# Shaping a nanobody against a YdhG-like protein

The target is a YdhG-like domain-containing protein from Oceanobacillus.

Target sequence: MASKLTFETIDEYISQFPNDIQEKLNTLRAIIKDAAPAAQEKISYQMPTFALKGNLIHFAAYKHHIGLYPGASGVAAFEKELAGYKTSKGTVQIPIEEQLPSELIGKIVKFKVDENMNKAEARRKR

Starting nanobody, numbered sequentially along the chain: QVQLQESGGGLVQAGGSLRLSCAASGNTDSLFLMGWYRQAPGKEREFVAAIGYNGKATYADSVKGRFTISRDNAKNTVYLQMNSLKPEDTAVYYCASAGGNYWGQGTQVTVSS

A model of the two together, with the target as the first chain:
Amino acid sequence: MASKLTFETIDEYISQFPNDIQEKLNTLRAIIKDAAPAAQEKISYQMPTFALKGNLIHFAAYKHHIGLYPGASGVAAFEKELAGYKTSKGTVQIPIEEQLPSELIGKIVKFKVDENMNKAEARRKR
Amino acid sequence: QVQLQESGGGLVQAGGSLRLSCAASGNTDSLFLMGWYRQAPGKEREFVAAIGYNGKATYADSVKGRFTISRDNAKNTVYLQMNSLKPEDTAVYYCASAGGNYWGQGTQVTVSS
């Protein structure tokens, strides 16, 4: 086997964690997939990524939180709803022991889908 | 900003054993998949072993059964126990993080016949 220090799939990324963290990551993955059923899974920046006409969102596990990366537009659009979480310009930290905010994550993903679709429509018009 | 520091290399006779360590410091919050590569003179760097945060290990065929990778997550340290060493194992051994974003400076292992 040609082993490597890289992830090619979201399954590979998740498999490295203890079972409780794997379950949490798979729950997050399912939330995103439900919100963007046409999106493709891939790895970008060594992180799980969903894409549909461009990157929608990345996520990763850290020692004490789940990192969600909807980008600057996603964080800005949901500033009020995200007030209870530690955020930066393009990132949201969800404490590892807390339940995932499924409805909020779904809304953020749908916003990113709309954003990408609008950008793709603009590029097609001449 | 992560620093990886290897130690434990040296000169050993064929059939002997060495234990390498890789201590991670700095912002280690995202250091999960870690591993070892090695590079012999005149050859390309090659994969040796990897270990996930949960302790799941993967090995190159050339070292299976002789080398054991392990980790202590509380110490942010990864180990490579190298048994039944052969002259062909002579190389600089590098600790690395997933994606090759961080590398140590390497530790020399020399196996004499």
């Amino acid at each position: 086997m040609a082993s490597k220090l890289t992830f090619e799939t979201i399954d590979e990324y998740i498999s490295q964690f203890p079972n409780d963290i794997q379950e949490k990551l798979n729950t997050l993955r399912a939330i995103i997939k439900d919100a963007a059923p046409a999106a493709q899974e891939k790895i970008s920046y060594q992180m799980p990524t969903f894409a549909l006409k461009g990157n929608l969102i990345h996520f990763a596990a850290y020692k004490h939180h789940i990192g969600l990366y909807p980008g600057a537009s996603g964080v800005a659009a949901f500033e009020k709803e995200l007030a209870g979480y530690k955020t930066s310009k393009g990132t949201v930290q969800i404490p590892i022991e807390e339940q995932l905010p499924s409805e909020l994550i779904g809304k953020i993903v749908k916003f990113k889908v709309d954003e990408n679709m609008n950008k793709a429509e603009a590029r097609r018009k001449r | 900003q992560v620093q990886l520091q290897e130690s434990g290399g040296g000169l050993v006779q064929a059939g002997g054993s060495l234990r390498l360590s890789c201590a991670a410091s700095g912002n280690t919050d995202s250091l999960f998949l870690m591993g070892w590569y090695r590079q012999a003179p005149g050859k390309e760097r090659e994969f040796v072993a990897a270990i996930g945060y949960n302790g799941k290990a993967t090995y190159a065929d050339s070292v299976k059964g002789r080398f054991t990778i392990s980790r202590d997550n509380a110490k942010n340290t990864v180990y490579l126990q190298m048994n039944s060493l052969k002259p062909e194992d002579t190389a600089v051994y590098y600790c690395a993080s997933a994606g090759g974003n961080y590398w140590g400076q390497g530790t020399q292992v020399t196996v004499s016949s």

All structures and outcomes here are computed, and none has been confirmed by experiment.

## Round 1: Thr28 and Ser30

Introducing valine in place of Thr28 and threonine in place of Ser30 lowers the binder's predicted affinity. In the starting design, our baseline, these CDR1 residues respectively graze the target's Lys63 and rest against its Tyr62. The variant cannot be placed reliably, so neither mutation can be singled out.

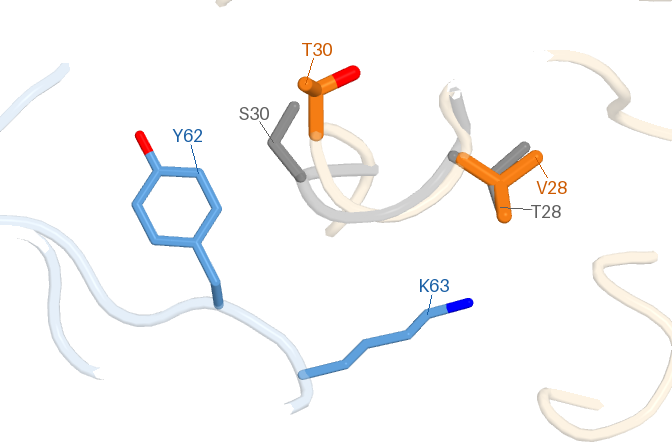
Val28 and Thr30, overlaid on the earlier pose near target Tyr62 and Lys63, with old side chains gray, new ones orange and target residues blue. These views use one predicted model apiece and draw its polar contacts as dashes; only those that persist from model to model count as bonds in the text.

## Round 2: Ala98 and Gly99

Compared with the baseline, the binder carrying isoleucine in place of Ala98 and aspartate in place of Gly99 shows a predicted loss of affinity. In CDR3, Ala98 brushes target Leu5 and Phe7, while Gly99 hydrogen-bonds to Leu5, backbone to backbone. No dependable pose emerges, but a branched side chain or a charge may fit this hydrophobic patch poorly.

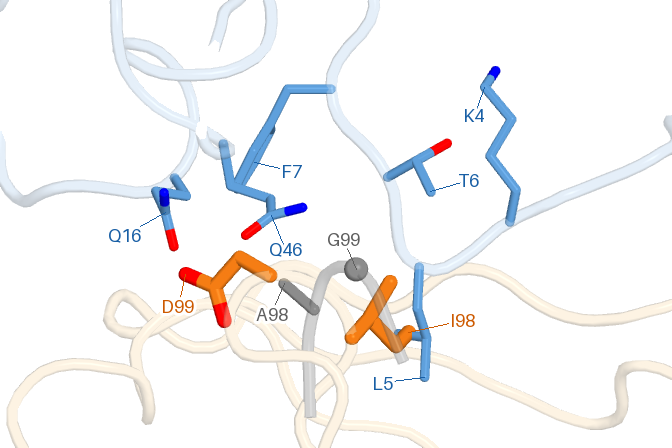
Ile98 and Asp99, overlaid on the earlier pose near target Leu5 and Phe7.

## Round 3: Ala98

Modeling suggests that, with glycine in place of Ala98, the binder loses affinity. Its placement becomes uncertain, perhaps because glycine loosens the loop and removes the methyl group near target Leu5 and Phe7.

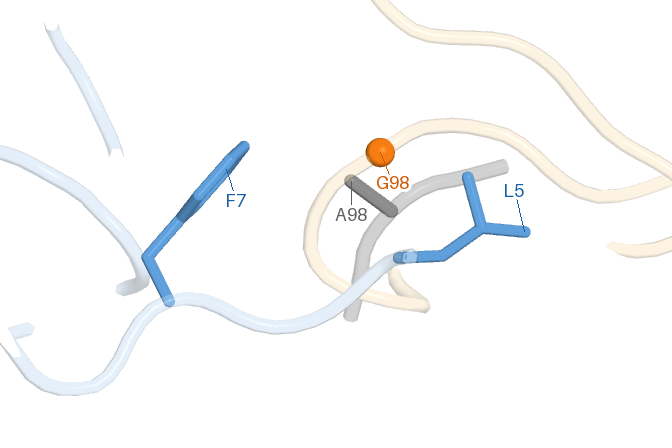
Glycine in place of Ala98, with target Leu5 and Phe7.

## Round 4: Thr58

The variant with histidine in place of Thr58 is expected to lose affinity. This CDR2 threonine only skims target Ser3, and without a trustworthy pose for the variant, the contacts leave the loss unexplained.

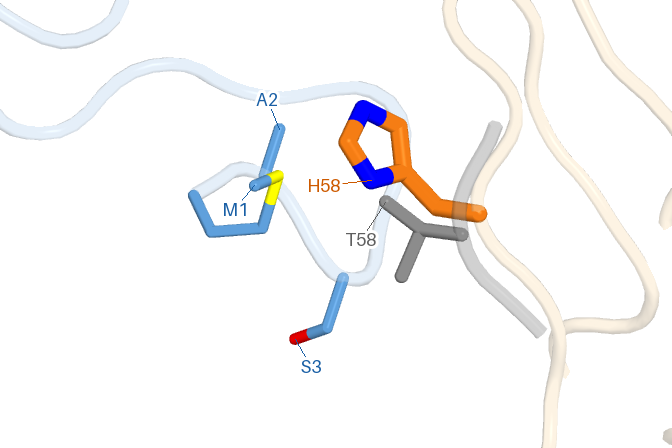
Histidine in place of Thr58, with target Met1, Ala2 and Ser3.

## Round 5: Leu33

Against the baseline, methionine in place of Leu33 raises predicted affinity. This CDR1 position keeps its packing against target Leu5 and Phe7 and its backbone hydrogen bond to Gln16, and now also packs against Gln16. Methionine's longer, unbranched chain plausibly spans these residues more easily.

Elsewhere, binder Ala50 meets target Leu5, while binder Thr28 and Tyr53 engage target Lys63. Met33 joins the baseline.

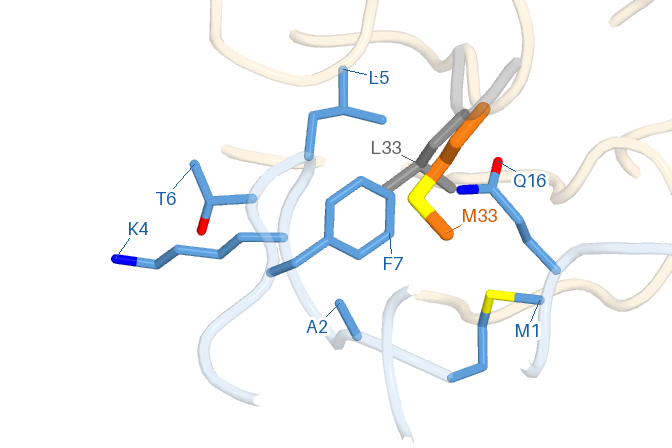
Methionine in place of Leu33, with target Leu5, Phe7 and Gln16.

## Round 6: Gly35

With tyrosine in place of Gly35, predicted affinity falls sharply. The CDR1 glycine lies just within reach of target Leu5. The variant finds no convincing pose, possibly because an aromatic ring has no room here.

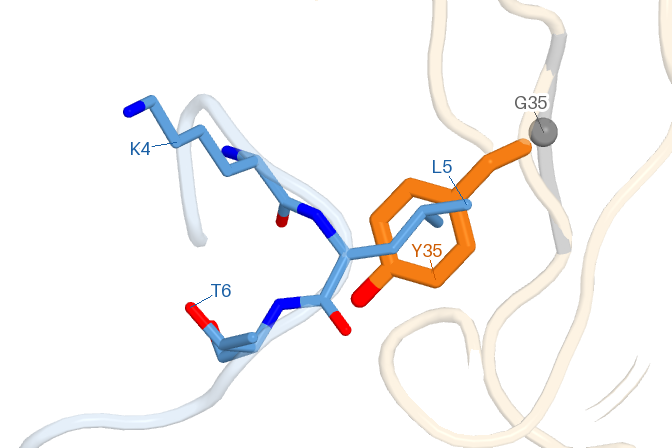
Tyrosine in place of Gly35, overlaid on the earlier pose near target Lys4, Leu5 and Thr6.

## Round 7: Gly52

Introducing alanine in place of Gly52 greatly lowers predicted affinity. This CDR2 glycine makes only glancing contact with target Gln16. The variant's position is unresolved, and the contacts do not explain why a methyl group costs so much.

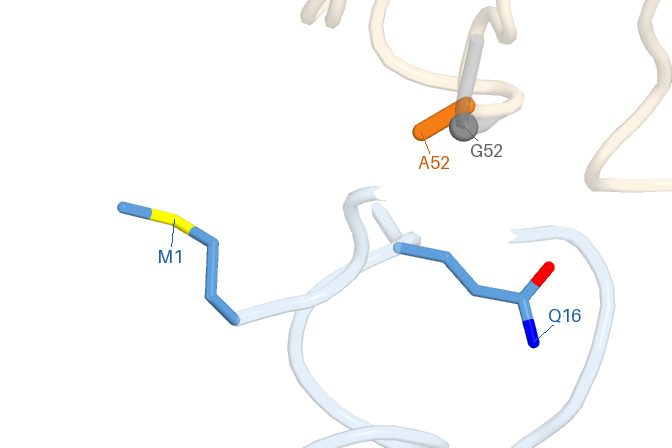
Alanine in place of Gly52, with target Met1 and Gln16.

## Round 8: Gly52

Compared with the baseline, the binder carrying serine in place of Gly52 shows a predicted gain in affinity. Serine settles against target Gln16, which glycine hardly reaches. Given alanine's result, the polar hydroxyl may suit this glutamine, although no hydrogen bond appears between them.

Binder Phe32 also trades target Ala61 for Gln16, Pro18 and Ile21. Binder Met33 loses target Phe7, and binder Asn54 loses its hydrogen bond to the target's Ser15 backbone. Ser52 is carried forward.

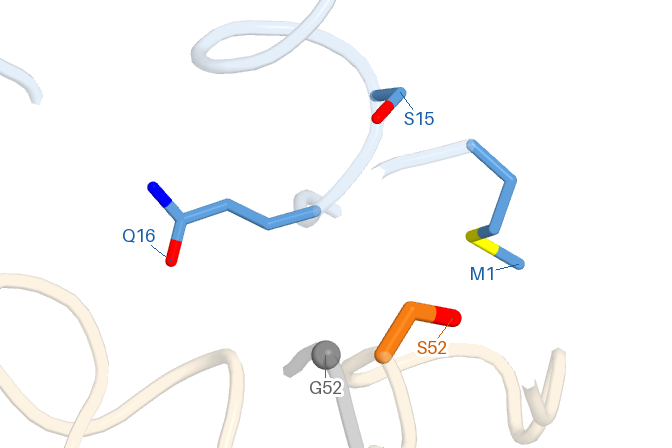
Serine in place of Gly52, with target Ser15 and Gln16.

## Round 9: Gly99

Modeling suggests that leucine in place of Gly99 costs the binder affinity. Leucine reaches target Phe7 and Phe17, and binder Ala98 gains packing against target Leu5, but position 99 gives up its backbone hydrogen bond with Leu5. Binder Asp29 also loses a hydrogen bond to target Lys63, and binder Ser30 its packing against target Tyr62. The added hydrophobic contact apparently cannot cover these losses.

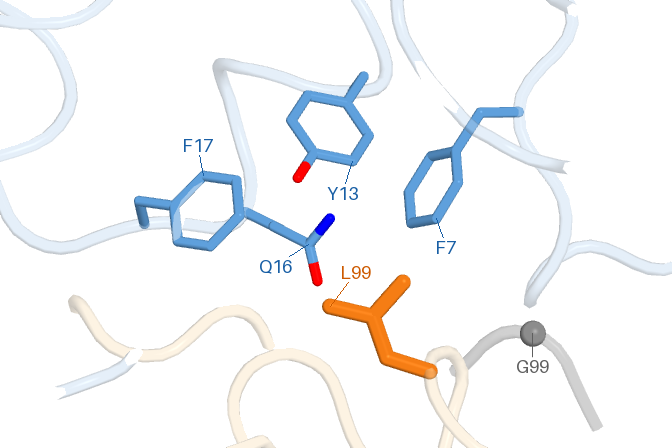
Leucine in place of Gly99 near target Phe7 and Phe17, with the old binder overlaid on the new pose.

## Round 10: Ala98

The variant with asparagine in place of Ala98 is expected to bind much more weakly. In the current baseline, Ala98 sits against target Phe7. No reliable complex emerges, but a larger, polar amide seems a poor substitute for a methyl group beside that ring.

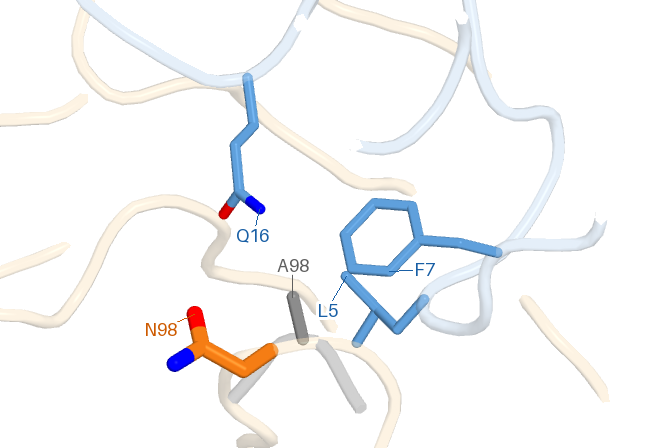
Asparagine in place of Ala98, overlaid on the earlier pose near target Leu5, Phe7 and Gln16.

## Round 11: Leu31 and Gly99

Against the baseline, tyrosine in place of Leu31 together with phenylalanine in place of Gly99 raises predicted affinity. Leu31 grazes target Lys63, whereas Tyr31 has no consistent target contact. Phe99 preserves the backbone hydrogen bond with target Leu5 while packing against Thr6, Phe7 and Gln46, a broad surface that plausibly suits a flat ring.

Binder Met33 regains target Phe7, binder Tyr53 meets target Phe17, and binder Asn101 hydrogen-bonds to target Gln46. Meanwhile, binder Thr28, Asp29 and Ser30 shed contacts around target Tyr62 and Lys63. The contacts point toward Phe99, but neither mutation is tested alone. Both enter the baseline.

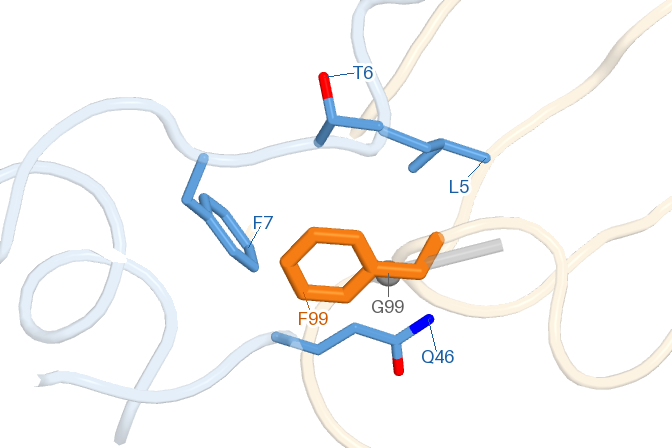
Phenylalanine in place of Gly99, with target Leu5, Thr6, Phe7 and Gln46.

## Round 12: Ala98 and Phe99

With glycine in place of Ala98 and asparagine in place of Phe99, predicted affinity falls. Position 98 lets go of target Phe7. Asn99 still touches target Phe7 and Gln46 and adds a hydrogen bond to the Gln46 backbone, but loses Thr6 and the backbone bond with Leu5. Binder Ala50 and Asn101 also lose their contacts. The new polar bond seems insufficient compensation, though either mutation could be responsible.

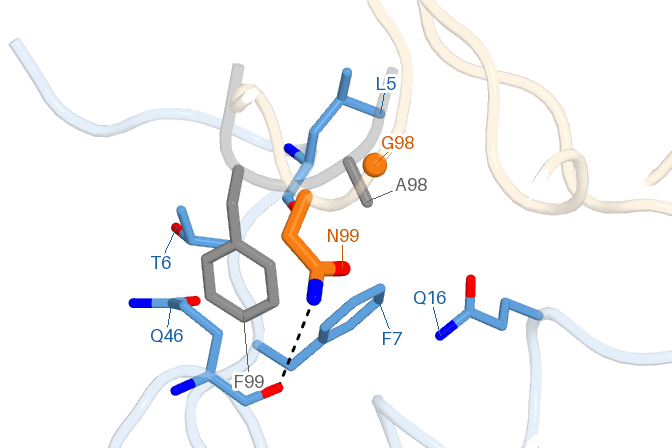
The mutations to Gly98 and Asn99, with target Leu5, Thr6, Phe7 and Gln46.

## Round 13: Ala50 and Tyr53

Introducing tryptophan in place of Ala50 and threonine in place of Tyr53 sharply lowers predicted affinity. In the baseline, Ala50 touches target Leu5, while Tyr53 lies against target Phe17 and Pro18 and shares a backbone hydrogen bond with Gln16. With no credible new pose, crowding at 50 and lost ring packing at 53 both remain possible causes.

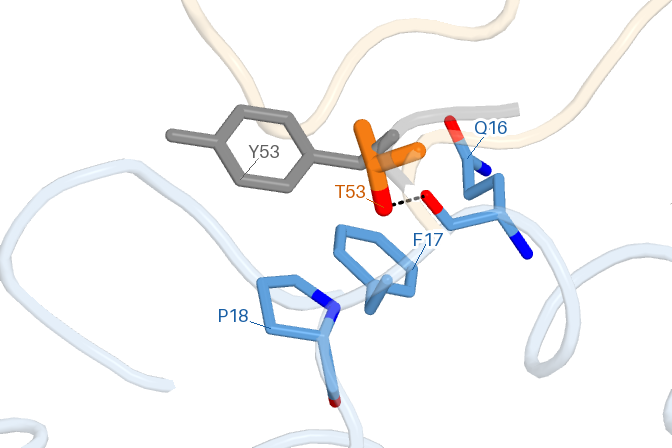
Threonine in place of Tyr53, with target Gln16, Phe17 and Pro18.

## Round 14: Met33 and Ser52

Compared with the baseline, the binder carrying tryptophan in place of Met33 and tyrosine in place of Ser52 shows a large predicted loss of affinity. Both original residues nestle against target Gln16. Two bulky rings may overfill that space, although the variant's pose is too uncertain to tell.

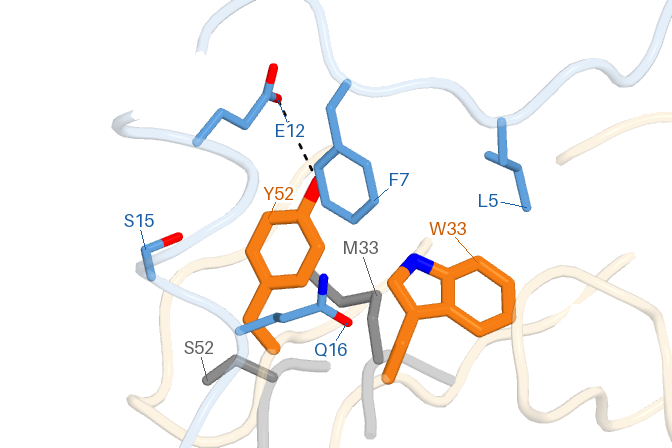
The mutations to Trp33 and Tyr52, with target Leu5, Phe7 and Gln16.

## Round 15: Ser30

Modeling suggests that, with arginine in place of Ser30, the binder loses affinity. Arginine leans on target Tyr62, which serine now scarcely reaches. Binder Asp29 gains contacts with target Tyr62 and Lys63, as does binder Tyr37 with target Ser3.

However, binder Phe99 loses target Thr6 and its backbone bond with Leu5, and binder Ala50 loses Leu5 too. A closer fit near Tyr62 seems to come at the expense of a more valuable patch.

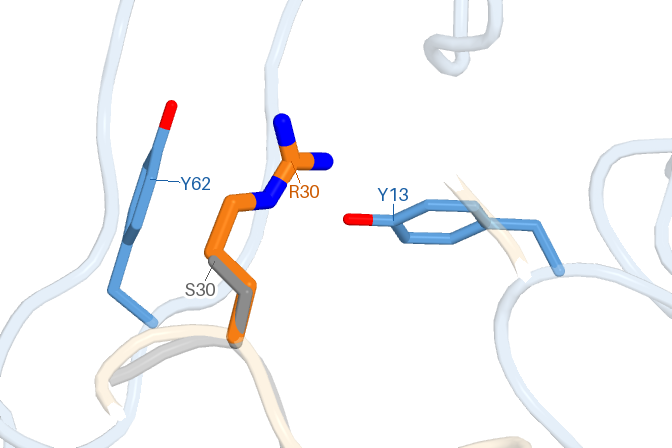
Arginine in place of Ser30, with target Tyr13 and Tyr62.

## Round 16: Met33

The variant with isoleucine in place of Met33 is expected to lose a great deal of affinity. Methionine bridges target Leu5, Phe7 and Gln16, whereas isoleucine yields no clear binding arrangement. Since leucine also trails methionine, a flexible, unbranched shape probably matters beyond hydrophobicity alone.

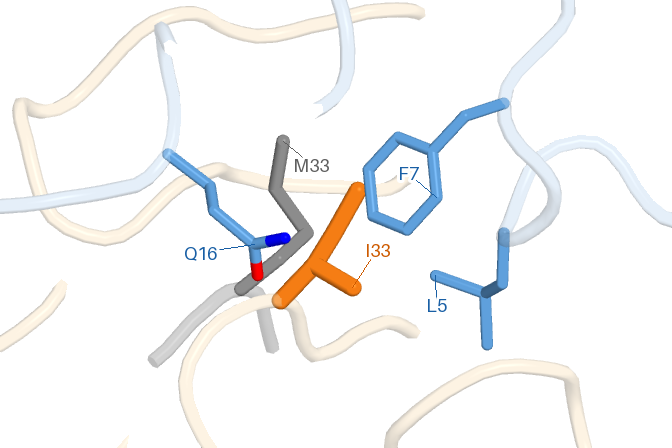
Isoleucine in place of Met33, with target Leu5, Phe7 and Gln16.

## Round 17: Phe32 and Ala50

With tryptophan in place of Phe32 and glutamine in place of Ala50, predicted affinity falls steeply. Phe32 fits among target Gln16, Phe17, Pro18, Ile21 and Tyr62, while Ala50 meets target Leu5. Either larger side chain could disturb the fit, but there is no dependable structure to show which.

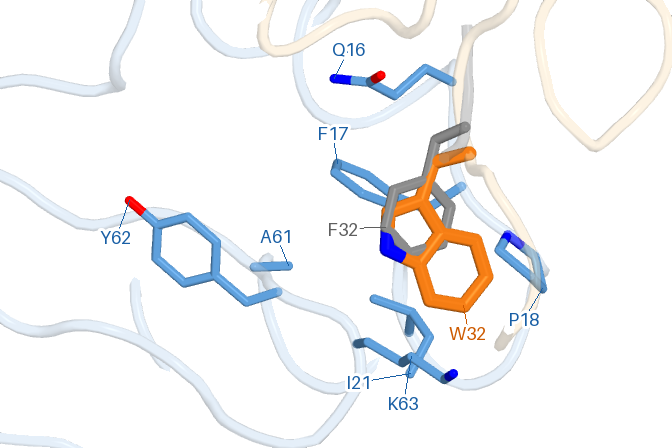
Tryptophan in place of Phe32, with target Phe17, Pro18, Ile21 and Tyr62.

## What this target wants

The best design is the one from round 11, which carries the mutations to Tyr31, Met33, Ser52 and Phe99. Its predicted binding is far better than the starting design's, and its interface is modeled with moderate confidence.

Final sequence: QVQLQESGGGLVQAGGSLRLSCAASGNTDSYFMMGWYRQAPGKEREFVAAISYNGKATYADSVKGRFTISRDNAKNTVYLQMNSLKPEDTAVYYCASAFGNYWGQGTQVTVSS

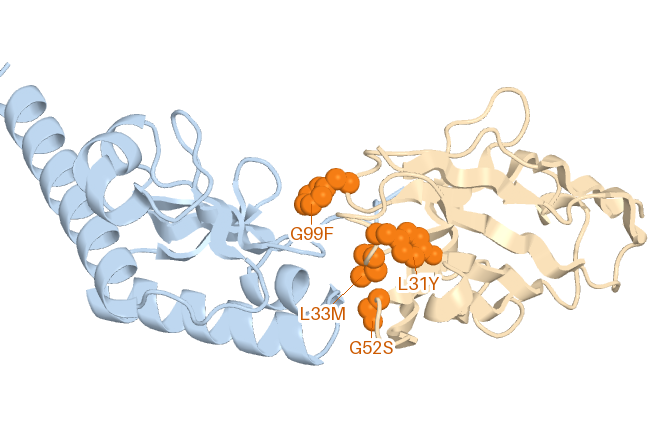
The final complex, with the target pale blue, the binder pale orange and the mutated side chains as orange spheres.

Against target Leu5 and Phe7, the predictions favor hydrophobic side chains of particular shapes: flexible methionine at binder position 33, small alanine at 98 and phenylalanine at 99, the last introduced only alongside Tyr31. They also favor preserving the backbone hydrogen bond between position 99 and target Leu5.

Around target Gln16, Phe17 and Pro18, they favor a small, polar serine at binder position 52. The best design also retains aromatic rings at 32 and 53, with binder Asn54 hydrogen-bonding to target Phe17 and Asn19.

The predictions disfavor branched side chains at 33, tyrosine at 35, alanine at 52, glycine or asparagine at 98, and leucine at 99. Enlarging Ala50 looks risky, though that evidence comes only from paired mutations. Extra contact near target Tyr62 appears to be a poor trade when it loosens the hold on Leu5.